# Substitutions in a nanobody against a FlgD/Vpr Ig-like domain-containing protein

The target was a FlgD/Vpr Ig-like domain-containing protein from a candidate division KSB1 bacterium.

Target sequence: MRYQISEQGIVSLKIYNLLGQEVKLLLEKKQAPGVYSLKWNGMNNLGLSVPSGVYFLSIEVKNDKGVVFSQIKKMTLLR

Starting nanobody, numbered sequentially rather than by an antibody scheme: QVQLVESGGGLVQPGRSLRLSCAASGYTISDYLVAWYRQAPGKQRELVASIYDADLTYYADSVKGRFTISRDNGKNTVYLQMNSLKPEDTAVYYCNVIPPSYWGQGTQVTVSS

Backbone model:
């Protein structure tokens, strides 16, 4: 999965299911502007595999003024 | 910050229908996973239905076949059509994006004879 950061800030990457439940926290740290790549191995926060289906990558960038970027990307997990 | 405003609730008899509206400002709602939730007195808020696009929807088992979630991107609005209402559907209904932003006041639905 590729994502682009236009402003420096704390970047949060999380996976959600259709029920709105957080499946995985992939990354939460400060990142400079740039293009990044990250993989999700289909496991939840407990390290357990999740079922095949549709999931959502949430991308959020936060600085001292609050959230400055937010995006959702649909993805399909096939097993 | 997203602002979502719920409307369309009311008092109806069992077996009747209501359509709830969730109007968005500050978002292009078509870019988001949107859900309706409900909370009855003394109970936890529960997800009722969610929608990402016309072909990607989810319904709780308790409402499947009776409720339909849809959206009108031209009006930046998501709807919940509630048919065959039952007393157990009585609750305050909320809409939100996923992951959730701030919760609004909701709209009261009361099903009573």
């Amino acid at each position: 999965m590729r994502y682009q950061i236009s402003e420096q800030g704390i970047v949060s990457l999380k996976i959600y299911n259709l029920l709105g439940q957080e499946v995985k926290l992939l990354l939460e740290k400060k990142q400079a502007p740039g293009v990044y790549s990250l993989k999700w191995n289909g496991m939840n926060n407990l390290g357990l595999s999740v079922p095949s289906g549709v999931y959502f990558l949430s991308i959020e960038v936060k600085n001292d003024k609050g959230v400055v970027f937010s995006q959702i990307k649909k993805m399909t997990l096939l097993r | 910050q997203v602002q979502l405003v719920e409307s369309g609730g009311g008092l109806v008899q069992p077996g009747r229908s209501l359509r709830l509206s969730c109007a968005a400002s500050g978002y292009t709602i078509s870019d988001y996973l949107v859900a309706w939730y409900r909370q009855a007195p003394g109970k936890q808020r529960e997800l009722v239905a969610s929608i990402y696009d016309a072909d990607l929807t989810y319904y709780a088992d308790s409402v499947k076949g009776r409720f339909t979630i849809s959206r009108d991107n031209g009006k930046n609005t998501v709807y919940l059509q509630m048919n065959s209402l039952k007393p157990e559907d009585t609750a305050v209904y909320y809409c939100n994006v996923i992951p959730p932003s701030y919760w609004g006041q909701g709209t009261q639905v009361t099903v009573s004879s």

All structures and binding outcomes here were computed, not measured.

1. Y58D replaced a tyrosine in the binder's CDR2 that lay against target L18 and L19. The mutant was compared with the starting design, and its predicted binding was judged worse. No reliable pose emerged for it. Aspartate is short and charged, so it was probably a poor cover for the leucines. The starting design remained the running best.

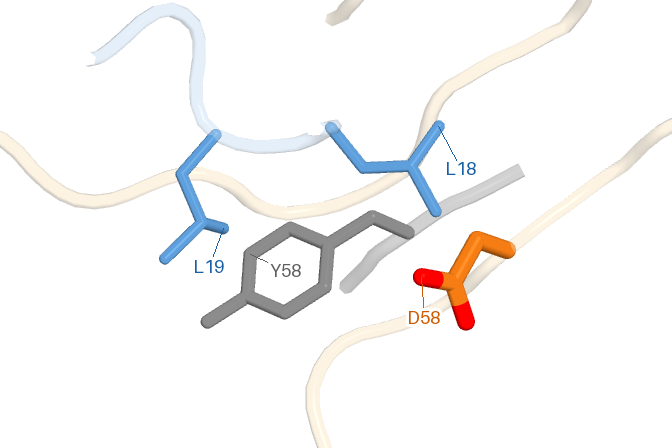
Y58D beside target L18 and L19, with the old side chain in gray, the new one in orange and target residues in blue. Throughout, dashed lines are the polar contacts of just the one model drawn; the text follows the consensus of the predictions, so the two can differ.

2. L56E changed a CDR2 leucine that sat against target L18, V54 and F56. The prediction was a worse binder, and the substitution was dropped. The mutant could not be placed on the target with confidence. Burying a carboxylate in this nonpolar patch would likely have cost its hydration without supplying a polar partner.

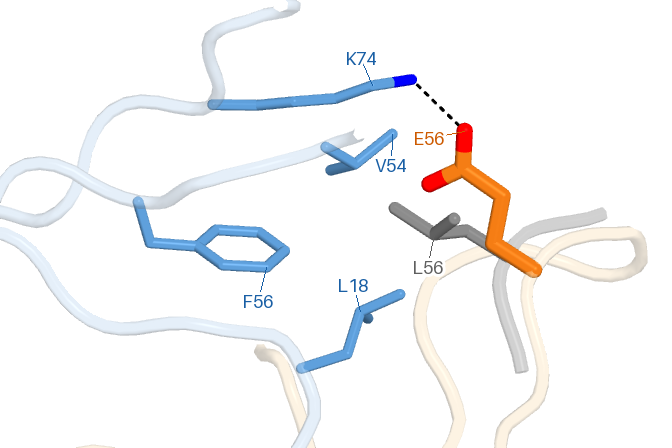
L56E with target L18, V54, F56 and K74.

3. Y32R replaced a CDR1 tyrosine that only grazed target S70 and I72. Predicted binding went sharply up, and this mutant became the running best. R32 hydrogen-bonded to both the backbone and the side chain of target S70. In CDR3, binder P99 left target Y16 and gained contact with E60, Q71 and I72. The long arginine, with its hydrogen-bond donors, probably turned a loose contact into an anchor and helped seat CDR3.

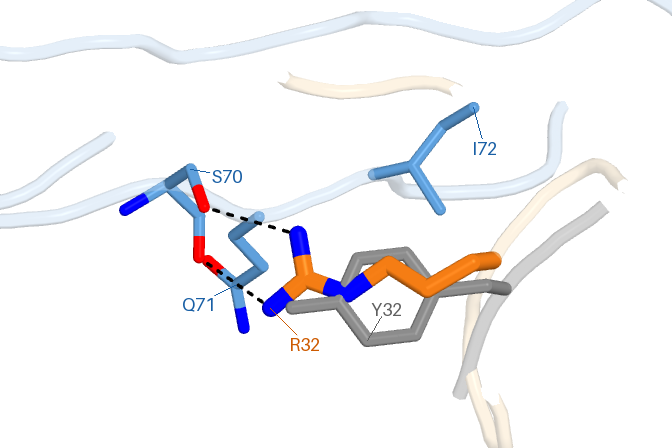
Y32R with target S70, Q71 and I72.

4. Y52F/L56I altered two CDR2 residues: Y52 rested on target F56 and K74, and L56 on target L18, V54 and F56. The mutant was predicted to bind less strongly than the running best and was set aside. F52 kept the tyrosine's partners, whereas I56 touched K74 in place of the hydrophobic patch. Binder L33 lost target L18 and binder P100 lost target E60, though binder P99 gained target S70. The contacts suggested a poor fit for the β-branched isoleucine, but neither substitution was tested alone.

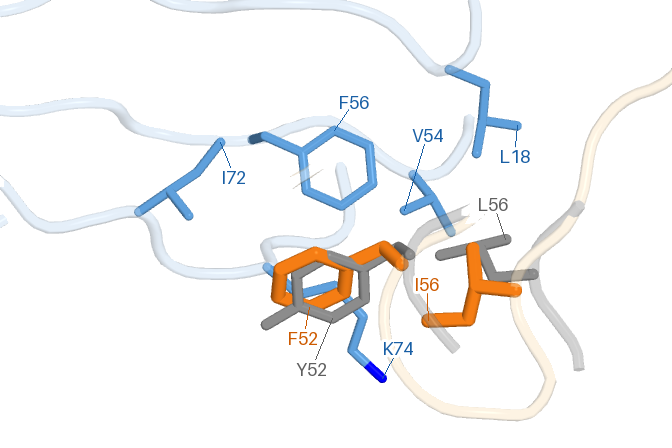
Y52F/L56I with target L18, V54, F56, I72 and K74.

5. S50Y replaced a small CDR2 serine that hydrogen-bonded to the backbone of target L18. When it was introduced into the running best, predicted binding declined steeply, so S50 stayed. Y50 only brushed L18, and the pose shifted. Binder L33 and L47 came off target L18 and L19, respectively, and R32 lost its bond to the target S70 backbone. New contacts, including a salt bridge from binder D53 to target K74, did not compensate. The ring was probably too large for the serine's space.

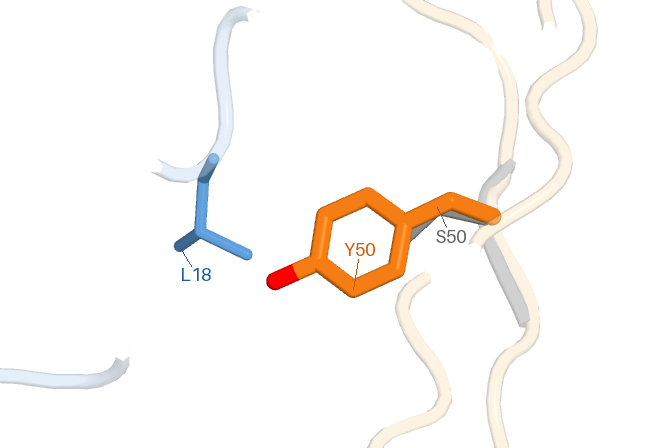
S50Y near target L18, with the old binder laid onto the new pose.

6. R32K exchanged the CDR1 arginine, which bonded to the backbone and side chain of target S70, for another basic residue. The modelled interface bound far worse, and R32 was retained. The mutant had no dependable pose. Since lysine preserved the positive charge, the arginine's value probably lay in the reach and hydrogen-bonding geometry of its guanidinium group.

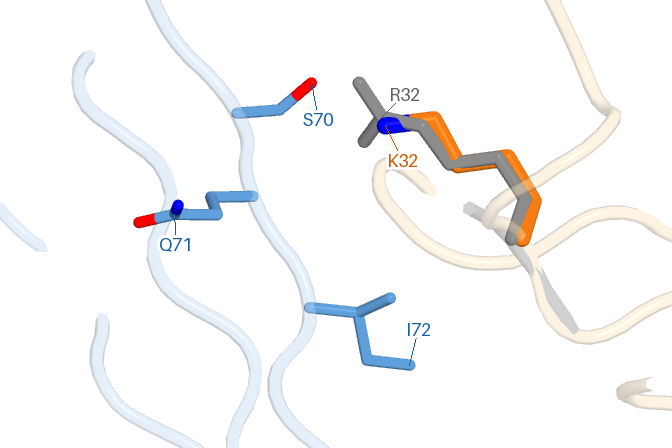
R32K with target S70, Q71 and I72.

7. Y52L removed the CDR2 ring that lay against target F56 and K74. Set against the running best, the mutant's predicted binding was judged far worse, and it was discarded. Its placement was too uncertain to assign contacts. Hydrophobicity alone seemed insufficient here, perhaps because a flat ring could cover a phenylalanine and the aliphatic stem of a lysine better than a shorter, branched side chain could.

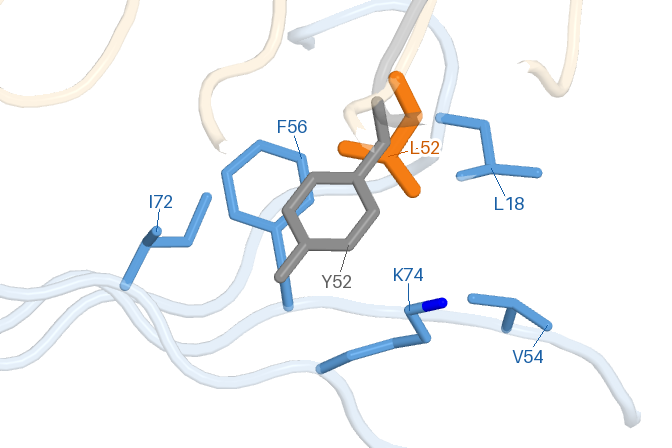
Y52L with target L18, V54, F56, I72 and K74.

8. P100I replaced a CDR3 proline in contact with target E60 and V67. The result was a far worse predicted binder, so P100 stayed. I100 made no persistent contact with the target. Its neighbor P99 lost target S58 and E60 and returned to Y16, while binder R32 lost its bond to the target S70 backbone. Proline restricts backbone rotation and had probably held the loop in a shape that supported these contacts.

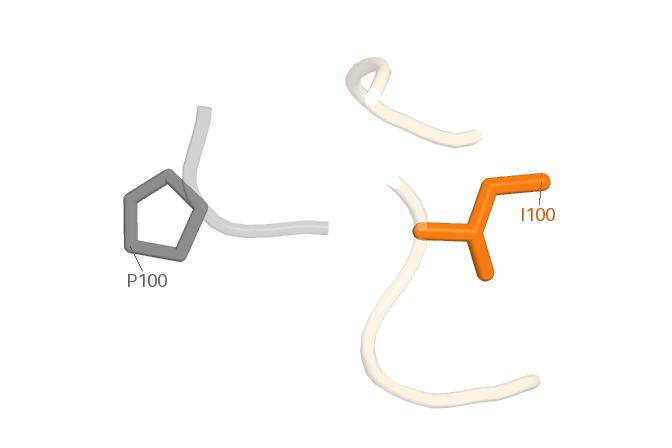
P100I, with the old binder laid onto the new pose and no target residue close enough to be drawn.

9. D31G removed a CDR1 side chain that only skimmed target I72. Predicted binding was down against the running best, and the substitution was not kept. G31 also skimmed I72, but binder L33 and Y58 both lost their packing against target L18. The local contact did not explain the outcome. Glycine may have loosened the loop next to R32.

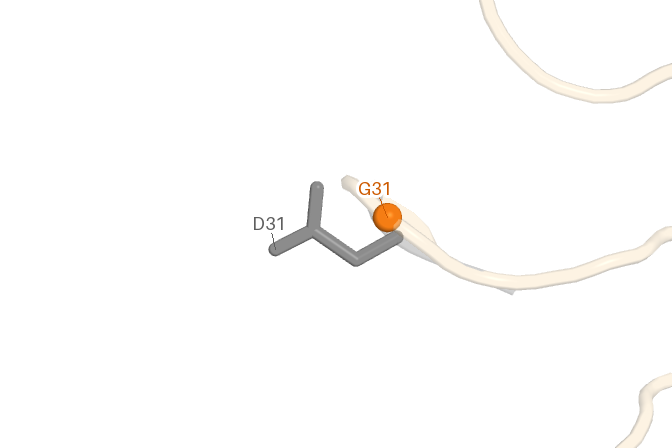
D31G, with no target residue close enough to be drawn.

10. D31E/I98L changed the same CDR1 aspartate, at the fringe of target I72, and a CDR3 isoleucine that rested on target Y16 and G20. The mutant was predicted to bind more strongly than the running best, and both substitutions were carried forward. E31 still made only glancing contact with I72, while L98 kept Y16 and gave up G20. These contacts offered no clear reason for the gain, and neither substitution could be credited separately.

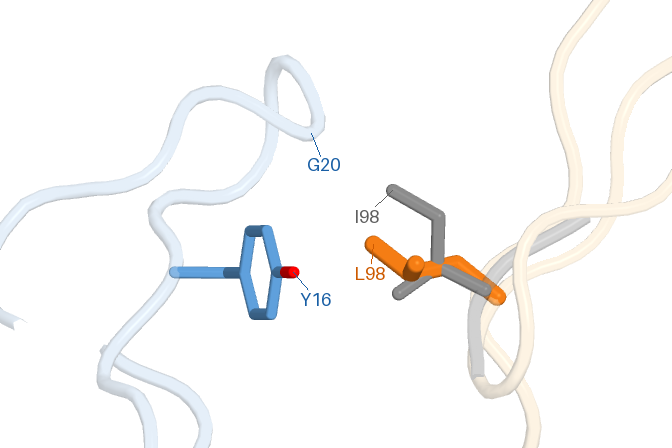
I98L with target Y16 and G20.

11. S101R replaced a CDR3 serine that had no lasting contact with the target. With it in the running best, predicted binding improved, and R101 was adopted. The arginine hydrogen-bonded to the backbone of target G20. Its length probably let it reach a loop that serine could not, at a glycine where no side chain shielded the backbone.

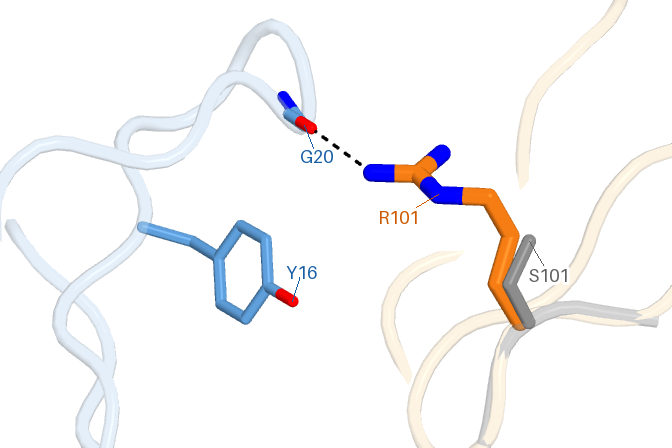
S101R with target Y16 and G20.

12. P99V/R101M altered two CDR3 residues. P99 lay against target S58, E60, Q71 and I72 and bonded through its backbone to S70, while R101 bonded to the target G20 backbone. The resulting interface was computed to bind far worse, and neither substitution was kept. V99 contacted target Y16, S58 and E60, and M101 merely grazed E60. Binder P100 lost target E60 and V67, although binder L33 gained target F56 and binder L98 gained target G20. A less constrained loop and the missing hydrogen bonds were both plausible causes, and their shares could not be separated.

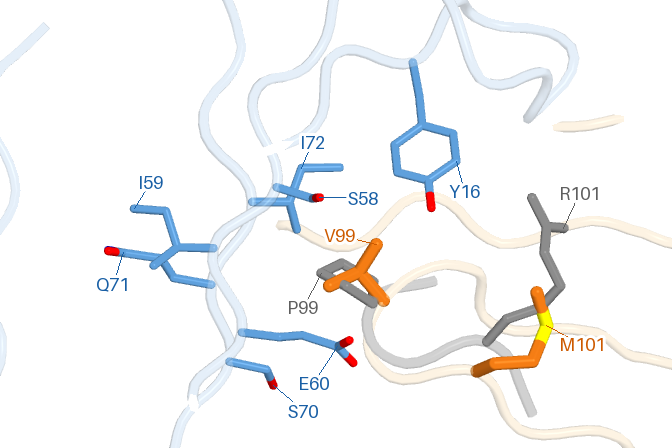
P99V/R101M with target Y16, S58, I59, E60, S70, Q71 and I72.

13. Y52N/Y58K replaced two CDR2 tyrosines, the first lying on target F56 and K74 and the second on target L18 and L19. Compared with the running best, predicted binding was judged far worse, and both tyrosines stayed. No trustworthy pose was obtained. Trading the rings for a small amide and a charged side chain probably removed much of the nonpolar packing, though the effect of each was not isolated.

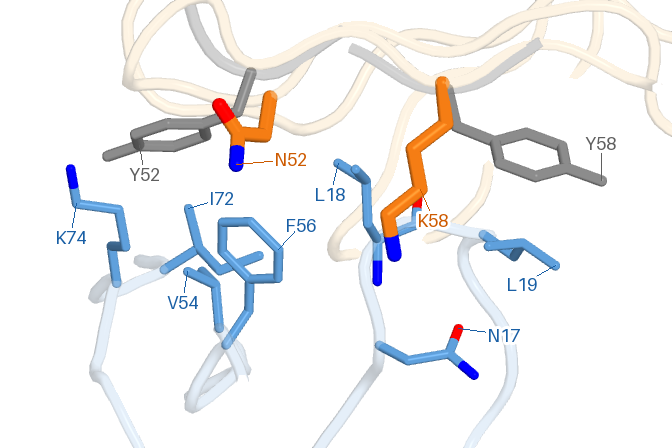
Y52N/Y58K laid onto the earlier design's pose, with target N17, L18, L19, V54, F56, I72 and K74.

14. Y58F took the hydroxyl off the CDR2 tyrosine that covered target L18 and L19. The prediction was essentially no change in binding, and the running best kept Y58. F58 contacted the same leucines. Together with the loss on Y58D, this suggested that the ring did the work and the hydroxyl added little.

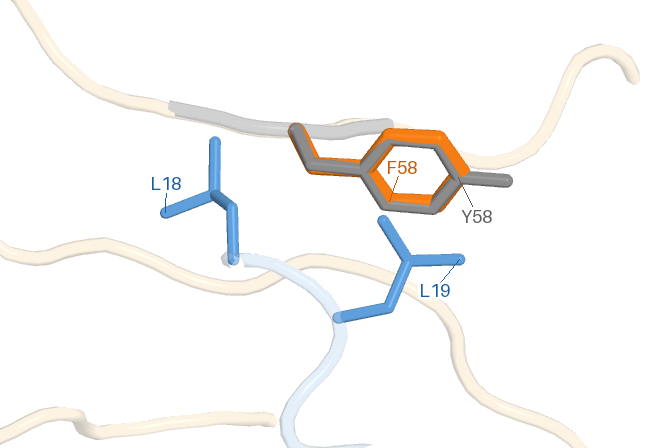
Y58F with target L18 and L19.

15. R32E/L56P replaced the CDR1 arginine bonded to target S70 and the CDR2 leucine seated on target L18, V54 and F56. Predicted binding fell far below that of the running best, which stayed unchanged. The mutant's binding pose was unresolved. Glutamate could not donate the arginine's hydrogen bonds, and proline may have distorted CDR2 while covering less of the patch. Either or both could have caused the loss.

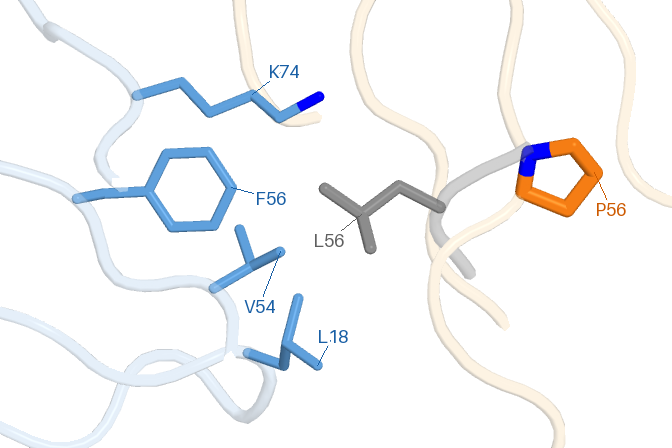
L56P with target L18, V54, F56 and K74.

16. T57S removed a methyl group from a CDR2 threonine in marginal contact with target L18. The mutant was predicted to bind about as strongly as the running best, so T57 was retained. S57 touched L18 just as lightly, which suggested that the methyl contributed little to the interface.

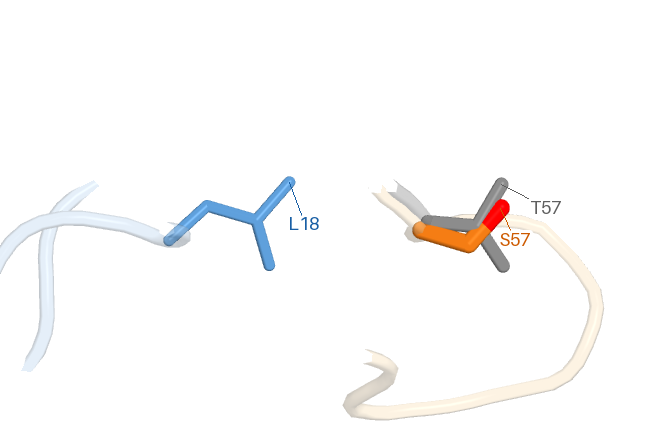
T57S with target L18.

The best design overall was mutant 11, which carried D31E/Y32R/I98L/S101R. It was predicted to bind far better than the starting nanobody, and its interface was modelled with confidence.

Final sequence: QVQLVESGGGLVQPGRSLRLSCAASGYTISERLVAWYRQAPGKQRELVASIYDADLTYYADSVKGRFTISRDNGKNTVYLQMNSLKPEDTAVYYCNVLPPRYWGQGTQVTVSS

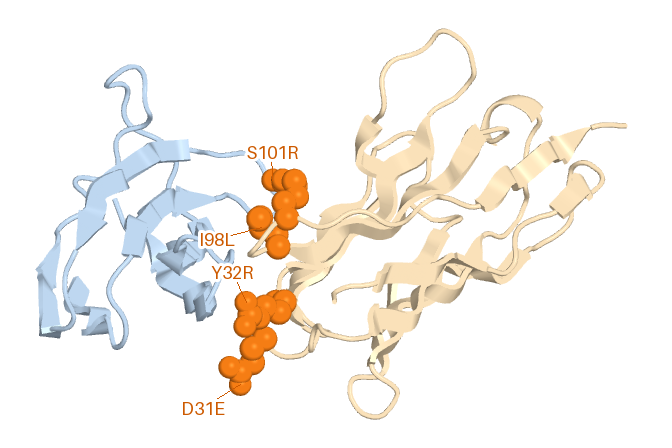
The final complex, with the target in pale blue, the binder in pale orange and the side chains that differ from the start as orange spheres.

The predictions favored a binder that covered the target's hydrophobic L18, L19, V54 and F56 with well-fitted nonpolar side chains. On the binder, that meant tyrosine at 52, leucine at 56 and an aromatic ring at 58, where tyrosine and phenylalanine served about equally. Binder L33 and framework L47 added to the cover, and the small S50 bonded to the target L18 backbone.

Around that patch, the predictions favored long hydrogen-bond donors: arginine at binder position 32 for target S70, which gave the largest single gain, and arginine at 101 for the target G20 backbone. They also favored keeping binder P99 and P100 against the target surface around S58, E60, V67 and S70 to I72. Binder E31 and L98 were favored as a pair, with L98 resting on target Y16.

The binder changes to avoid, by these predictions, were acidic residues at 56 or 58, a bulky ring at 50, loss of the ring at 52, glycine at 31 and loss of the proline at 100. Even the conservative R32K and Y52F/L56I lowered predicted binding, so side-chain shape appeared to matter as well as charge and hydrophobicity.